Designing a minibinder for a bacterial N-acetyltransferase

How can one small protein fit a site that mixes acidic and basic side chains with aromatic rings and nonpolar patches, many of them on loops? Covering such a surface displaces water, and the polar groups it buries need new partners. The target here is the [ribosomal protein bS18]-alanine N-acetyltransferase of a Bacillota bacterium, and the binder is a 65-residue miniprotein.

Target sequence: MMEFEIRPLKKKDIEKVANLEAACFVKPWPLNQIAYEFKGNPCAKVFVAVDKEESILGYLDFMITFDSATIDRICVMEKYRNRGIASKLLDKMVEVCKSQKDKVEFITLEVRLSNQKAISLYEKNGWQRVVIKPKYYDDGEDAIYMIRSLI

Starting binder: RLFEPRQINGGRYDYIIQAENLQIIVQQYKNEEYATAYIERNGKKVKLRVLKKDVFKFLAEVVAQ

In silico complex, binder last:
């Protein structure tokens, strides 16, 4: 049985996360954008799911801006999906948001309409569909805007 | 000075400025006229809507304060 932990991103993880991005997304973040999230973006919180060999199984990047947070990126390596990794990453984010000195009241996200598995995951974890953002993605696909209340 | 925006997930672009006692985040979305600016200066937090065409002028004015 695979065991993993959720921990903050480390400098040594940056290349591995860039490789995971290429496997997960049609338009992956380049290496320098991952690096920027590590040290250059003061509002970013980045967590990785790692196994005992320090392989990156998934990651989550979110930003806290005053009383809200937004998911900027989340992915799990395809062969490790459906093992609770994404849910544990989301749980860590909620934990971090609730631990903030200033109250975080909402966590928001955008997700492709075609990504039914991700939408289901978010709904199971307390997100609700709010509105469609037309032609949100570069290839013209719409996004669903979803919100989870923490209050 | 020109700041290179960060494309987050297709339709969202951020500008982030951090200096001593000043942090600015501007989140802007395609197909919207306004961006949202989050400004923290010396612990005081302000959230504003800014016309996307005015974002650079707005950033210059805030930084100059």
């Amino acid at each position: 049985m695979m065991e993993f932990e959720i921990r903050p991103l480390k400098k040594k993880d940056i290349e591995k996360v860039a490789n995971l991005e290429a496997a997960c997304f049609v338009k992956p973040w380049p290496l320098n954008q991952i690096a920027y999230e590590f040290k250059g973006n003061p509002c970013a919180k980045v967590f990785v799911a790692v196994d005992k060999e320090e392989s990156i199984l998934g990651y989550l990047d979110f930003m806290i801006t005053f009383d809200s947070a937004t998911i900027d990126r989340i992915c799990v390596m395809e062969k490790y999906r459906n093992r609770g990794i994404a849910s544990k990453l989301l749980d860590k984010m909620v934990e971090v948001c609730k631990s903030q000195k200033d109250k975080v009241e909402f966590i928001t996200l955008e997700v492709r309409l075609s990504n039914q598995k991700a939408i289901s995951l978010y709904e199971k974890n307390g997100w609700q569909r709010v509105v469609i953002k037309p032609k949100y993605y570069d290839d013209g696909e719409d996004a669903i805007y979803m919100i989870r209340s923490l209050i | 000075r020109l700041f290179e925006p960060r494309q987050i997930n297709g339709g969202r672009y951020d500008y982030i400025i951090q200096a001593e006692n000043l942090q600015i985040i501007v989140q802007q979305y395609k197909n919207e006229e306004y961006a949202t600016a989050y400004i923290e200066r010396n612990g005081k937090k302000v959230k504003l809507r800014v016309l996307k065409k005015d974002v650079f002028k707005f950033l210059a004015e805030v930084v100059a304060q």

All structures and outcomes are computed rather than measured, with each change in binding reflecting how a structure predictor rates the interface. Every design adds substitutions to the running best binder, and they are carried forward only if it ranks better.

What happens with Arg12Glu/Ile25Thr? Arg12, on binder strand 2, forms a salt bridge with target Asp72 and a hydrogen bond with Thr70, while Ile25, on strand 3, rests against target Cys43 and Met63. The design ranks far worse. No reliable binding arrangement emerges, plausibly because glutamate repels Asp72, though threonine also makes a nonpolar contact more polar.

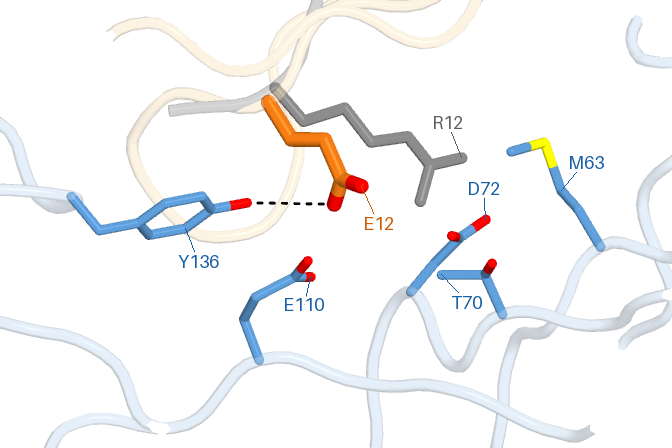
Arg12Glu, with the old side chain gray, the new one orange, and target residues including Thr70, Asp72 and Glu110 blue. Dashes in these pictures mark polar contacts in a single prediction; the text goes by what most predictions agree on, which may be fewer bonds.

How does Arg6Trp/Gly10Ser/Asp14Pro fare? Arg6, on strand 1, lies against target Tyr36 and pairs with Glu37; loop residue Gly10 grazes target residues 136 to 138; Asp14, on strand 2, sits near the target's like-charged Asp72. Computed binding goes down sharply, and the binder's placement becomes uncertain. A lost salt bridge or a strand disrupted by proline could be responsible.

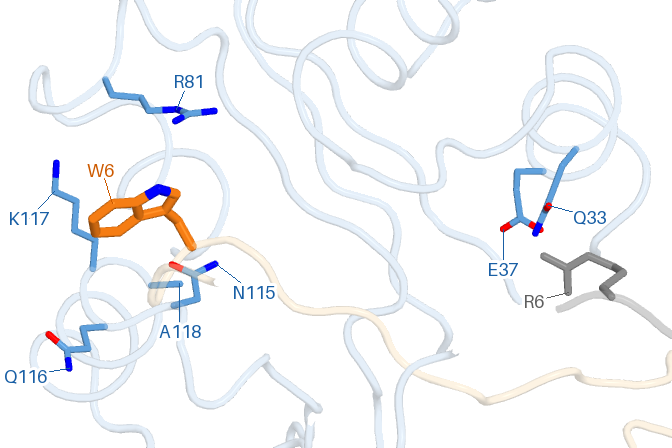
Arg6Trp, overlaid on the earlier design's pose, with target residues including Gln33 and Glu37.

What does Ile39Val do? Ile39, on strand 4, only brushes target Phe66. The design ranks about the same and is set aside. Valine brushes the same ring, suggesting that the missing methyl group matters little, although binder Tyr29 loses its packing against target Tyr136.

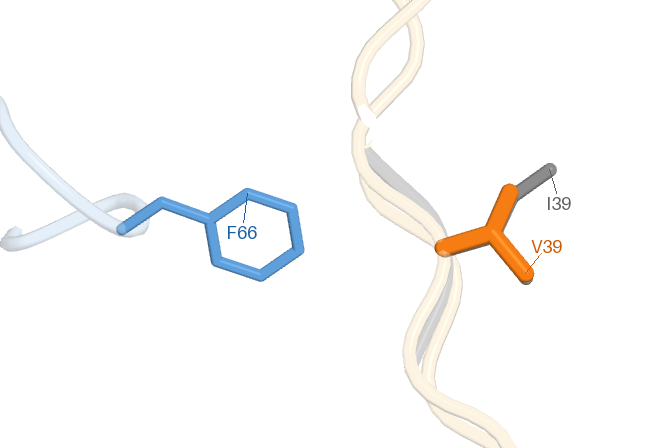
Ile39Val beside target Phe66.

Where does Asn9Tyr lead? Asn9, on strand 1, lies against target Tyr136 and hydrogen-bonds to it. This design is expected to be a weaker binder. The tyrosine contacts target Trp29, Glu37 and Asp72 and bonds to Glu37 and Asn41, but leaves Tyr136, while binder Arg12 loses its bond to target Thr70. The new contacts apparently fail to repay those losses.

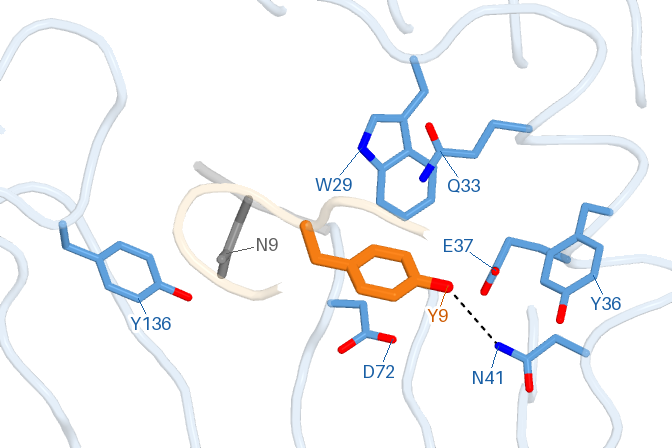
Asn9Tyr among target Trp29, Glu37, Asn41, Asp72 and Tyr136.

What comes of Arg12Met/Gln23Arg/Lys30Glu? Arg12 engages target Thr70 and Asp72, Gln23 on strand 3 meets target Pro42, and loop residue Lys30 touches target Tyr136 and bonds to the Lys135 backbone. The design ranks far worse, with no dependable pose. Methionine cannot form the salt bridge, one possible cause alongside the two other charge changes.

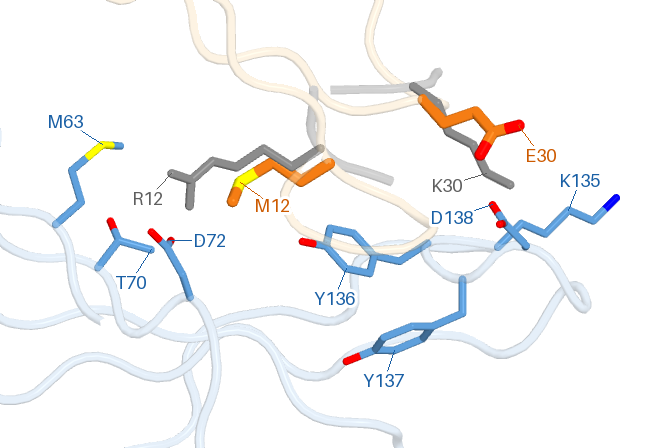
Arg12Met and Lys30Glu with target Thr70, Asp72, Lys135 and Tyr136.

How about Ile25Val/Tyr29Met/Lys47Ser? On strand 3, Ile25 covers target Cys43 and Met63, and Tyr29 meets target Tyr136; on strand 5, Lys47 lies along target Phe66. A much weaker binder is expected. The prediction cannot settle on a placement, perhaps because contacts with two target rings are disturbed together.

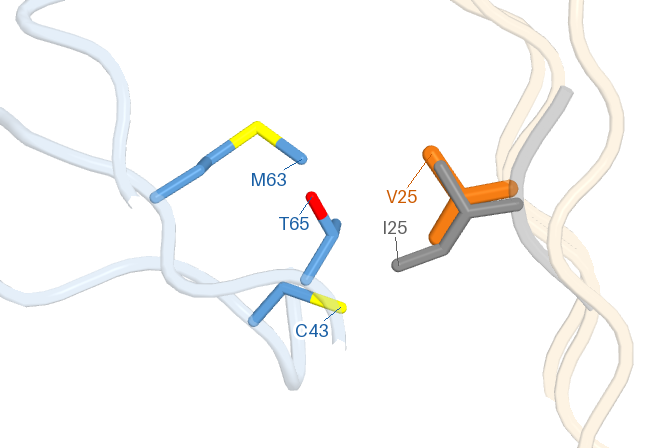
Ile25Val with target Cys43, Met63 and Thr65.

What is the effect of Asp14Tyr/Gln23Glu? Asp14 is close to target Asp72, and Gln23 rests on target Pro42. Computed binding is essentially unchanged, so neither is kept. Glu23 retains its contact, and Tyr14 touches target Tyr36 and Met63 and bonds to Glu37 and Asn41. Binder Arg12 gains a salt bridge to target Glu110, but Arg6 loses its bridge to Glu37, among other shifts. Gains and losses may cancel.

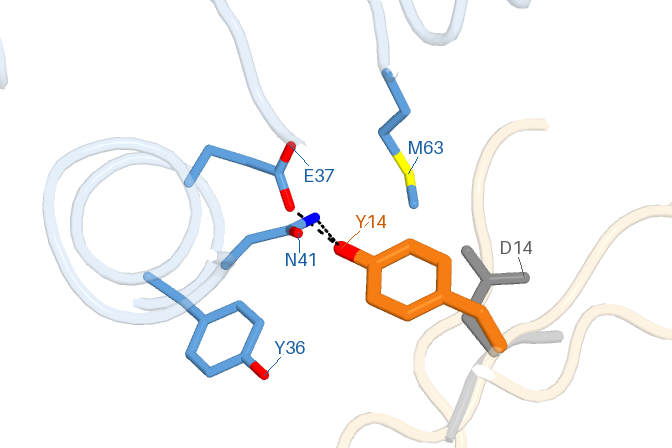
Asp14Tyr with target Tyr36, Glu37, Asn41 and Met63.

What follows from Tyr29Ser/Lys45Gln? Tyr29 leans on target Tyr136, while Lys45, on strand 5, lies against target Phe66 and pairs with Asp102. Computed binding goes far down, leaving no trustworthy pose. Serine lacks the ring and glutamine the charge, and either loss could matter.

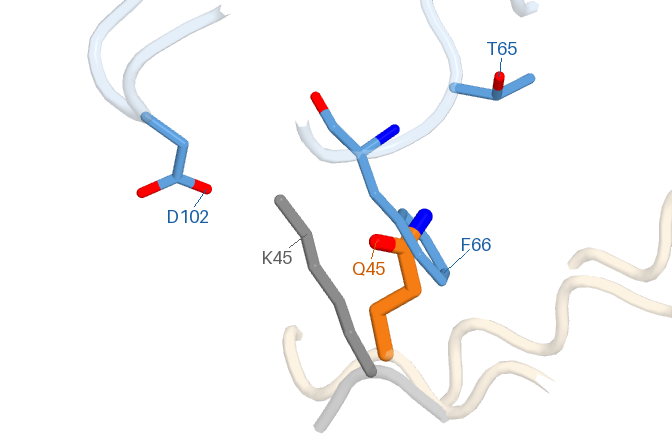
Lys45Gln, overlaid on the earlier design's pose, with target Thr65, Phe66 and Asp102.

How does Gly11Met/Arg12Ser compare? Loop residue Gly11 shares a backbone-to-backbone hydrogen bond with target Tyr136, and Arg12 engages target Thr70 and Asp72. The design ranks far worse and cannot be placed with confidence. Methionine may restrict a turn that glycine allows, and serine is probably too short, as well as uncharged, to replace arginine.

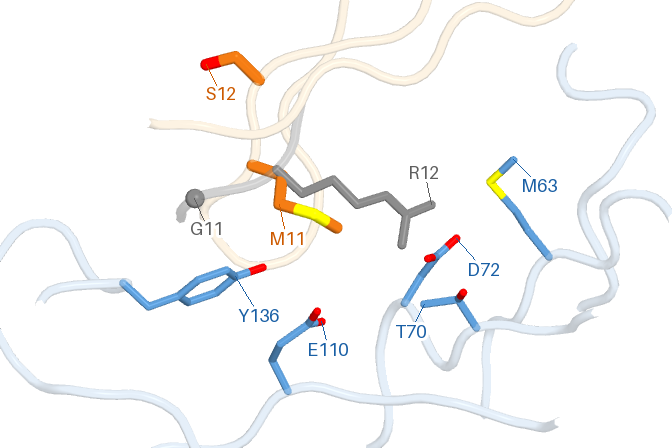
Gly11Met/Arg12Ser with target Thr70, Asp72 and Tyr136.

What does Ile25Val do alone? Ile25 sits against target Cys43 and Met63. Computed binding goes up, and this becomes the running best. Valine contacts target Thr65 instead, so a smaller side chain that still favors a strand may let the sheet settle more comfortably. The earlier drop with Ile25Val/Tyr29Met/Lys47Ser therefore probably came from the other substitutions or from the combination.

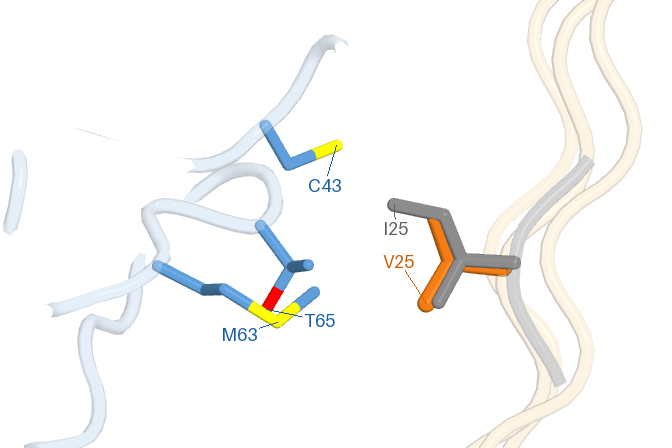
Ile25Val beside target Cys43, Met63 and Thr65.

What happens with Ile16Leu/Lys45Phe? Ile16, on strand 2, touches target Pro42, and Lys45 meets target Phe66 and Asp102. The design is expected to be a far weaker binder. Leu16 shifts to target Asn41, Phe45 keeps Phe66 without the salt bridge, and binder Lys47 comes off Phe66. The missing charge is a plausible cause, though leucine may contribute.

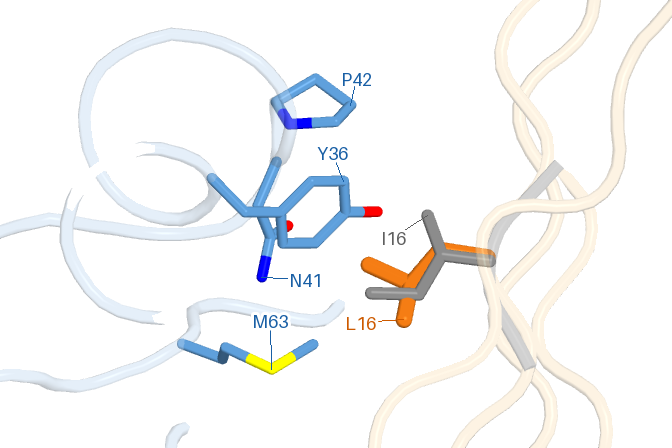
Ile16Leu with target Tyr36, Asn41, Pro42 and Met63.

Where does Gln27Met/Ile39Val lead? Gln27, on strand 3, skims target Met63, Thr65 and Thr70, and Ile39 grazes target Phe66. The design ranks better, and both substitutions are kept. The contacts remain just as light and do not explain the gain. Ile39Val made no difference earlier, which hints that methionine suits the neighborhood of Met63, but Gln27Met is not tested alone.

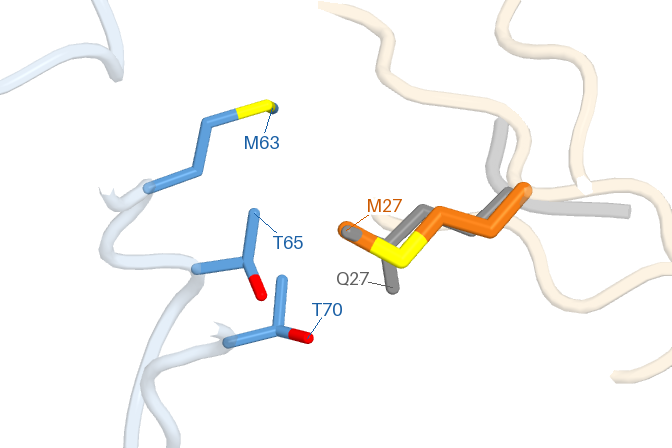
Gln27Met with target Met63, Thr65 and Thr70.

How does Tyr38Ile fare? Tyr38, on strand 4, covers target Thr65 and Phe66. Computed binding goes down steeply. Isoleucine reaches only Thr65, and binder Gln7 loses a hydrogen bond to target Lys27. A new salt bridge from binder Lys47 to target Asp67 does not compensate, suggesting that the ring contact with Phe66 is valuable.

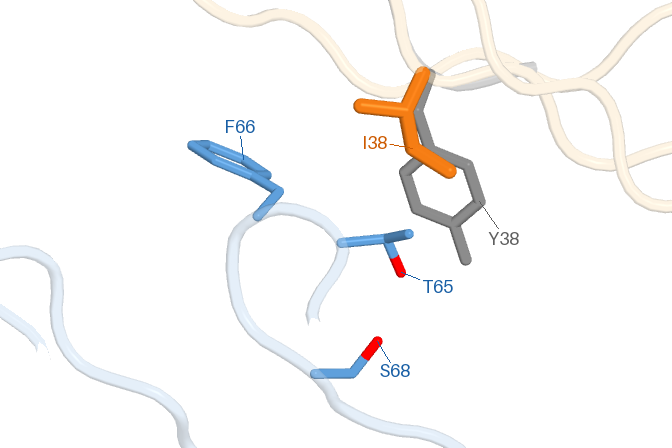
Tyr38Ile with target Thr65, Phe66 and Ser68.

What comes of Arg6Lys/Met27Ile/Lys30Tyr? Arg6 rests on target Tyr36, Met27 lightly touches target Met63, Thr65 and Thr70, and Lys30 bonds to the target backbone at Lys135 and Tyr137. The design ranks worse. Lys6 pairs with target Glu37 and Asp72, and Ile27 meets Met63, but Tyr30 only grazes target Tyr136, to which binder Gly11 no longer bonds. Disturbing the hold on this loop may outweigh the new salt bridges.

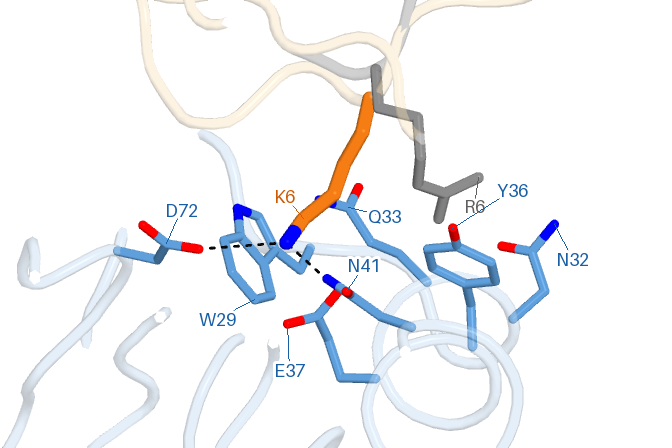
Arg6Lys with target Tyr36, Glu37 and Asp72.

What is the effect of Asp14Glu/Tyr29Ala? Asp14 lies near target Asp72, and Tyr29 against target Tyr136. A weaker binder is expected. Glu14 reaches target Met63 but remains near the like charge, while Ala29 still touches Tyr136, presumably over less area. Hydrogen bonds along binder strand 1 also rearrange, so the cause is uncertain.

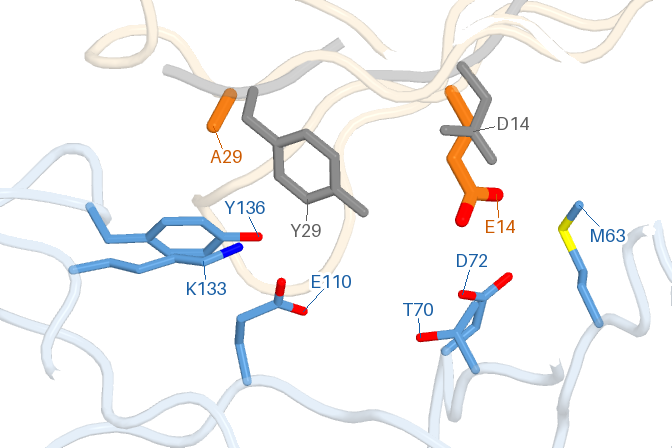
Asp14Glu/Tyr29Ala with target Met63, Asp72 and Tyr136.

How about Leu2Lys/Ala19Gln/Asn31Gly? Leu2, in a loop, and Ala19, on strand 2, have no lasting target contact; loop residue Asn31 bonds to the backbone of target Pro134. Computed binding goes up, and all three join the running best. None of the new residues consistently touches the target, so contacts offer no explanation. An effect on the binder's own fold is possible.

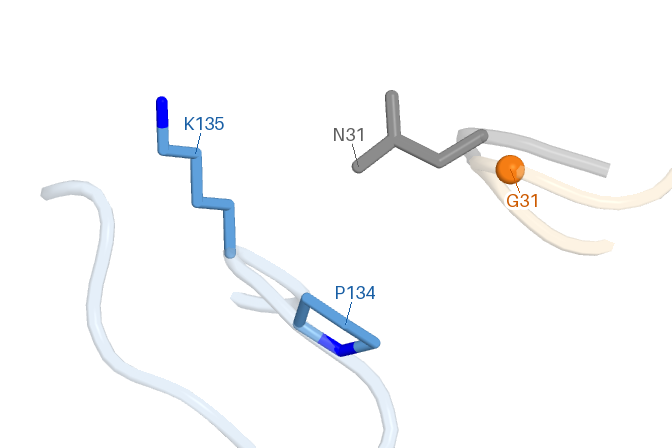
Asn31Gly with target Pro134 and Lys135.

What does Arg6Phe/Asp14Thr do? Arg6 now bonds to target Gln33 and lies against Tyr36, while Asp14 skims target Met63. The design ranks worse. Phe6 bonds to Gln33 through its backbone but leaves Tyr36, and Thr14 still only skims Met63. Binder Gln7 changes partners and Ile8 comes off target Asp72, suggesting that strand 1 is less well seated.

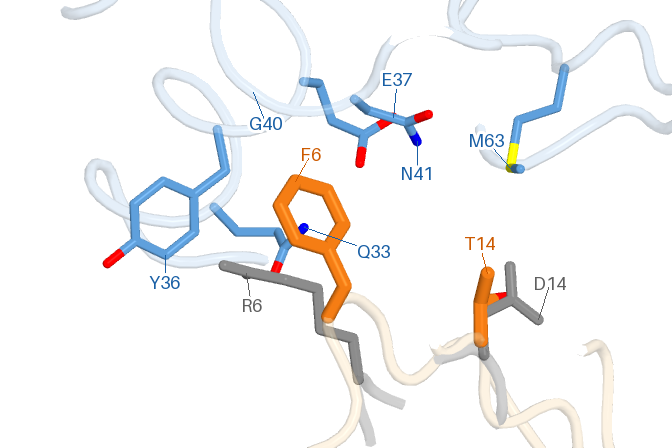
Arg6Phe/Asp14Thr with target Gln33, Tyr36 and Met63.

How does Tyr38His/Lys47Phe compare? Both original residues contact target Phe66, and Tyr38 also covers target Thr65. Computed binding goes down. The replacements keep those partners, so the local contacts explain little, although binder Tyr29 loses its packing with target Tyr136. Histidine's smaller, more polar ring or the missing lysine charge may play a part.

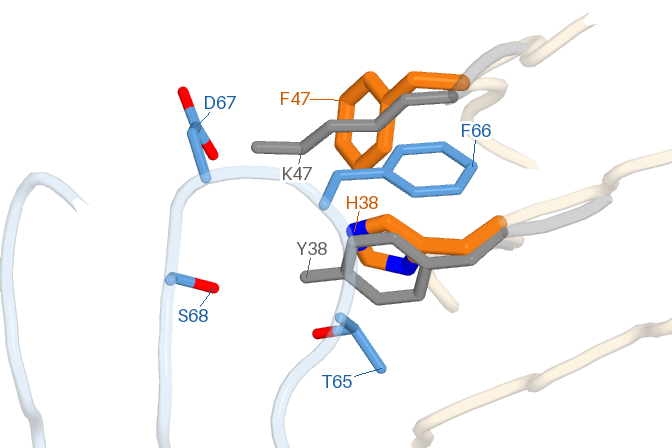
Tyr38His/Lys47Phe with target Thr65, Phe66, Asp67 and Ser68.

What follows from Glu20Pro/Gln23Leu/Ala60Asp? Gln23 rests on target Pro42, whereas Glu20, in a loop, and Ala60, in the helix, make no persistent target contact. The design is expected to be a stronger binder, and all three are kept. Leu23 stays on Pro42, the other two still lack regular partners, and binder Lys47 leaves target Phe66. Leucine may suit the nonpolar proline ring, and Pro20 may stiffen its loop, but their effects cannot be separated.

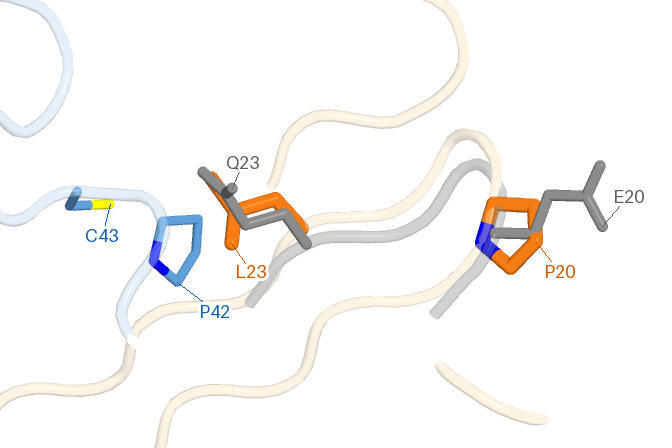
Gln23Leu and Glu20Pro with target Pro42 and Cys43.

That design is the best overall, ranking far better than the start with a confidently predicted interface. It carries Leu2Lys/Ala19Gln/Glu20Pro/Gln23Leu/Ile25Val/Gln27Met/Asn31Gly/Ile39Val/Ala60Asp.

Final binder: RKFEPRQINGGRYDYIIQQPNLLIVVMQYKGEEYATAYVERNGKKVKLRVLKKDVFKFLDEVVAQ

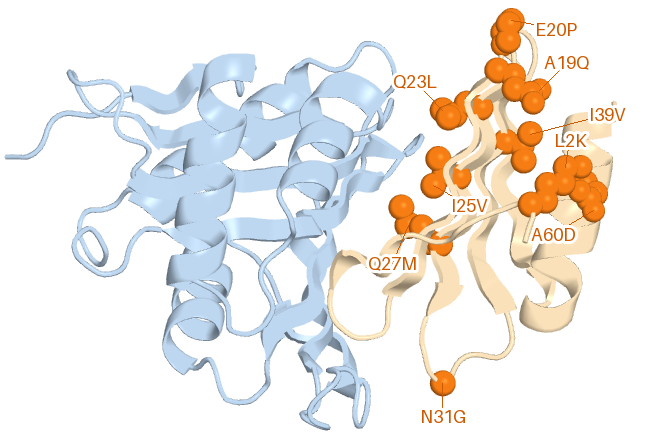
The final complex, with the target pale blue, the binder pale orange, and side chains that differ from the start as orange spheres.

What does this target want from a binder? The predictions favor positive charges facing its acids, with binder Arg12 at target Asp72 and Lys45 at target Asp102. They favor tyrosines against its rings, with Tyr38 on target Phe66 and Tyr29 on target Tyr136. Binder Gly11 and Lys30 hold the backbone of the target's Tyr136 loop, while Arg6, Gln7 and Ile8 seat strand 1. Around target Pro42, Met63 and Thr65, the favored binders have modest nonpolar side chains: Ile16, Leu23, Val25 and Met27.

The clearest predicted preferences come from single substitutions: valine over isoleucine at binder position 25, tyrosine over isoleucine at 38, and asparagine over tyrosine at 9. The predictions also discourage replacing Arg6, Arg12, Tyr29, Lys30 or Lys45, although each is changed only alongside other residues. No design that introduces an aromatic residue ranks better, so they favor keeping the existing charge pairs and ring contacts over adding bulk to gain new ones.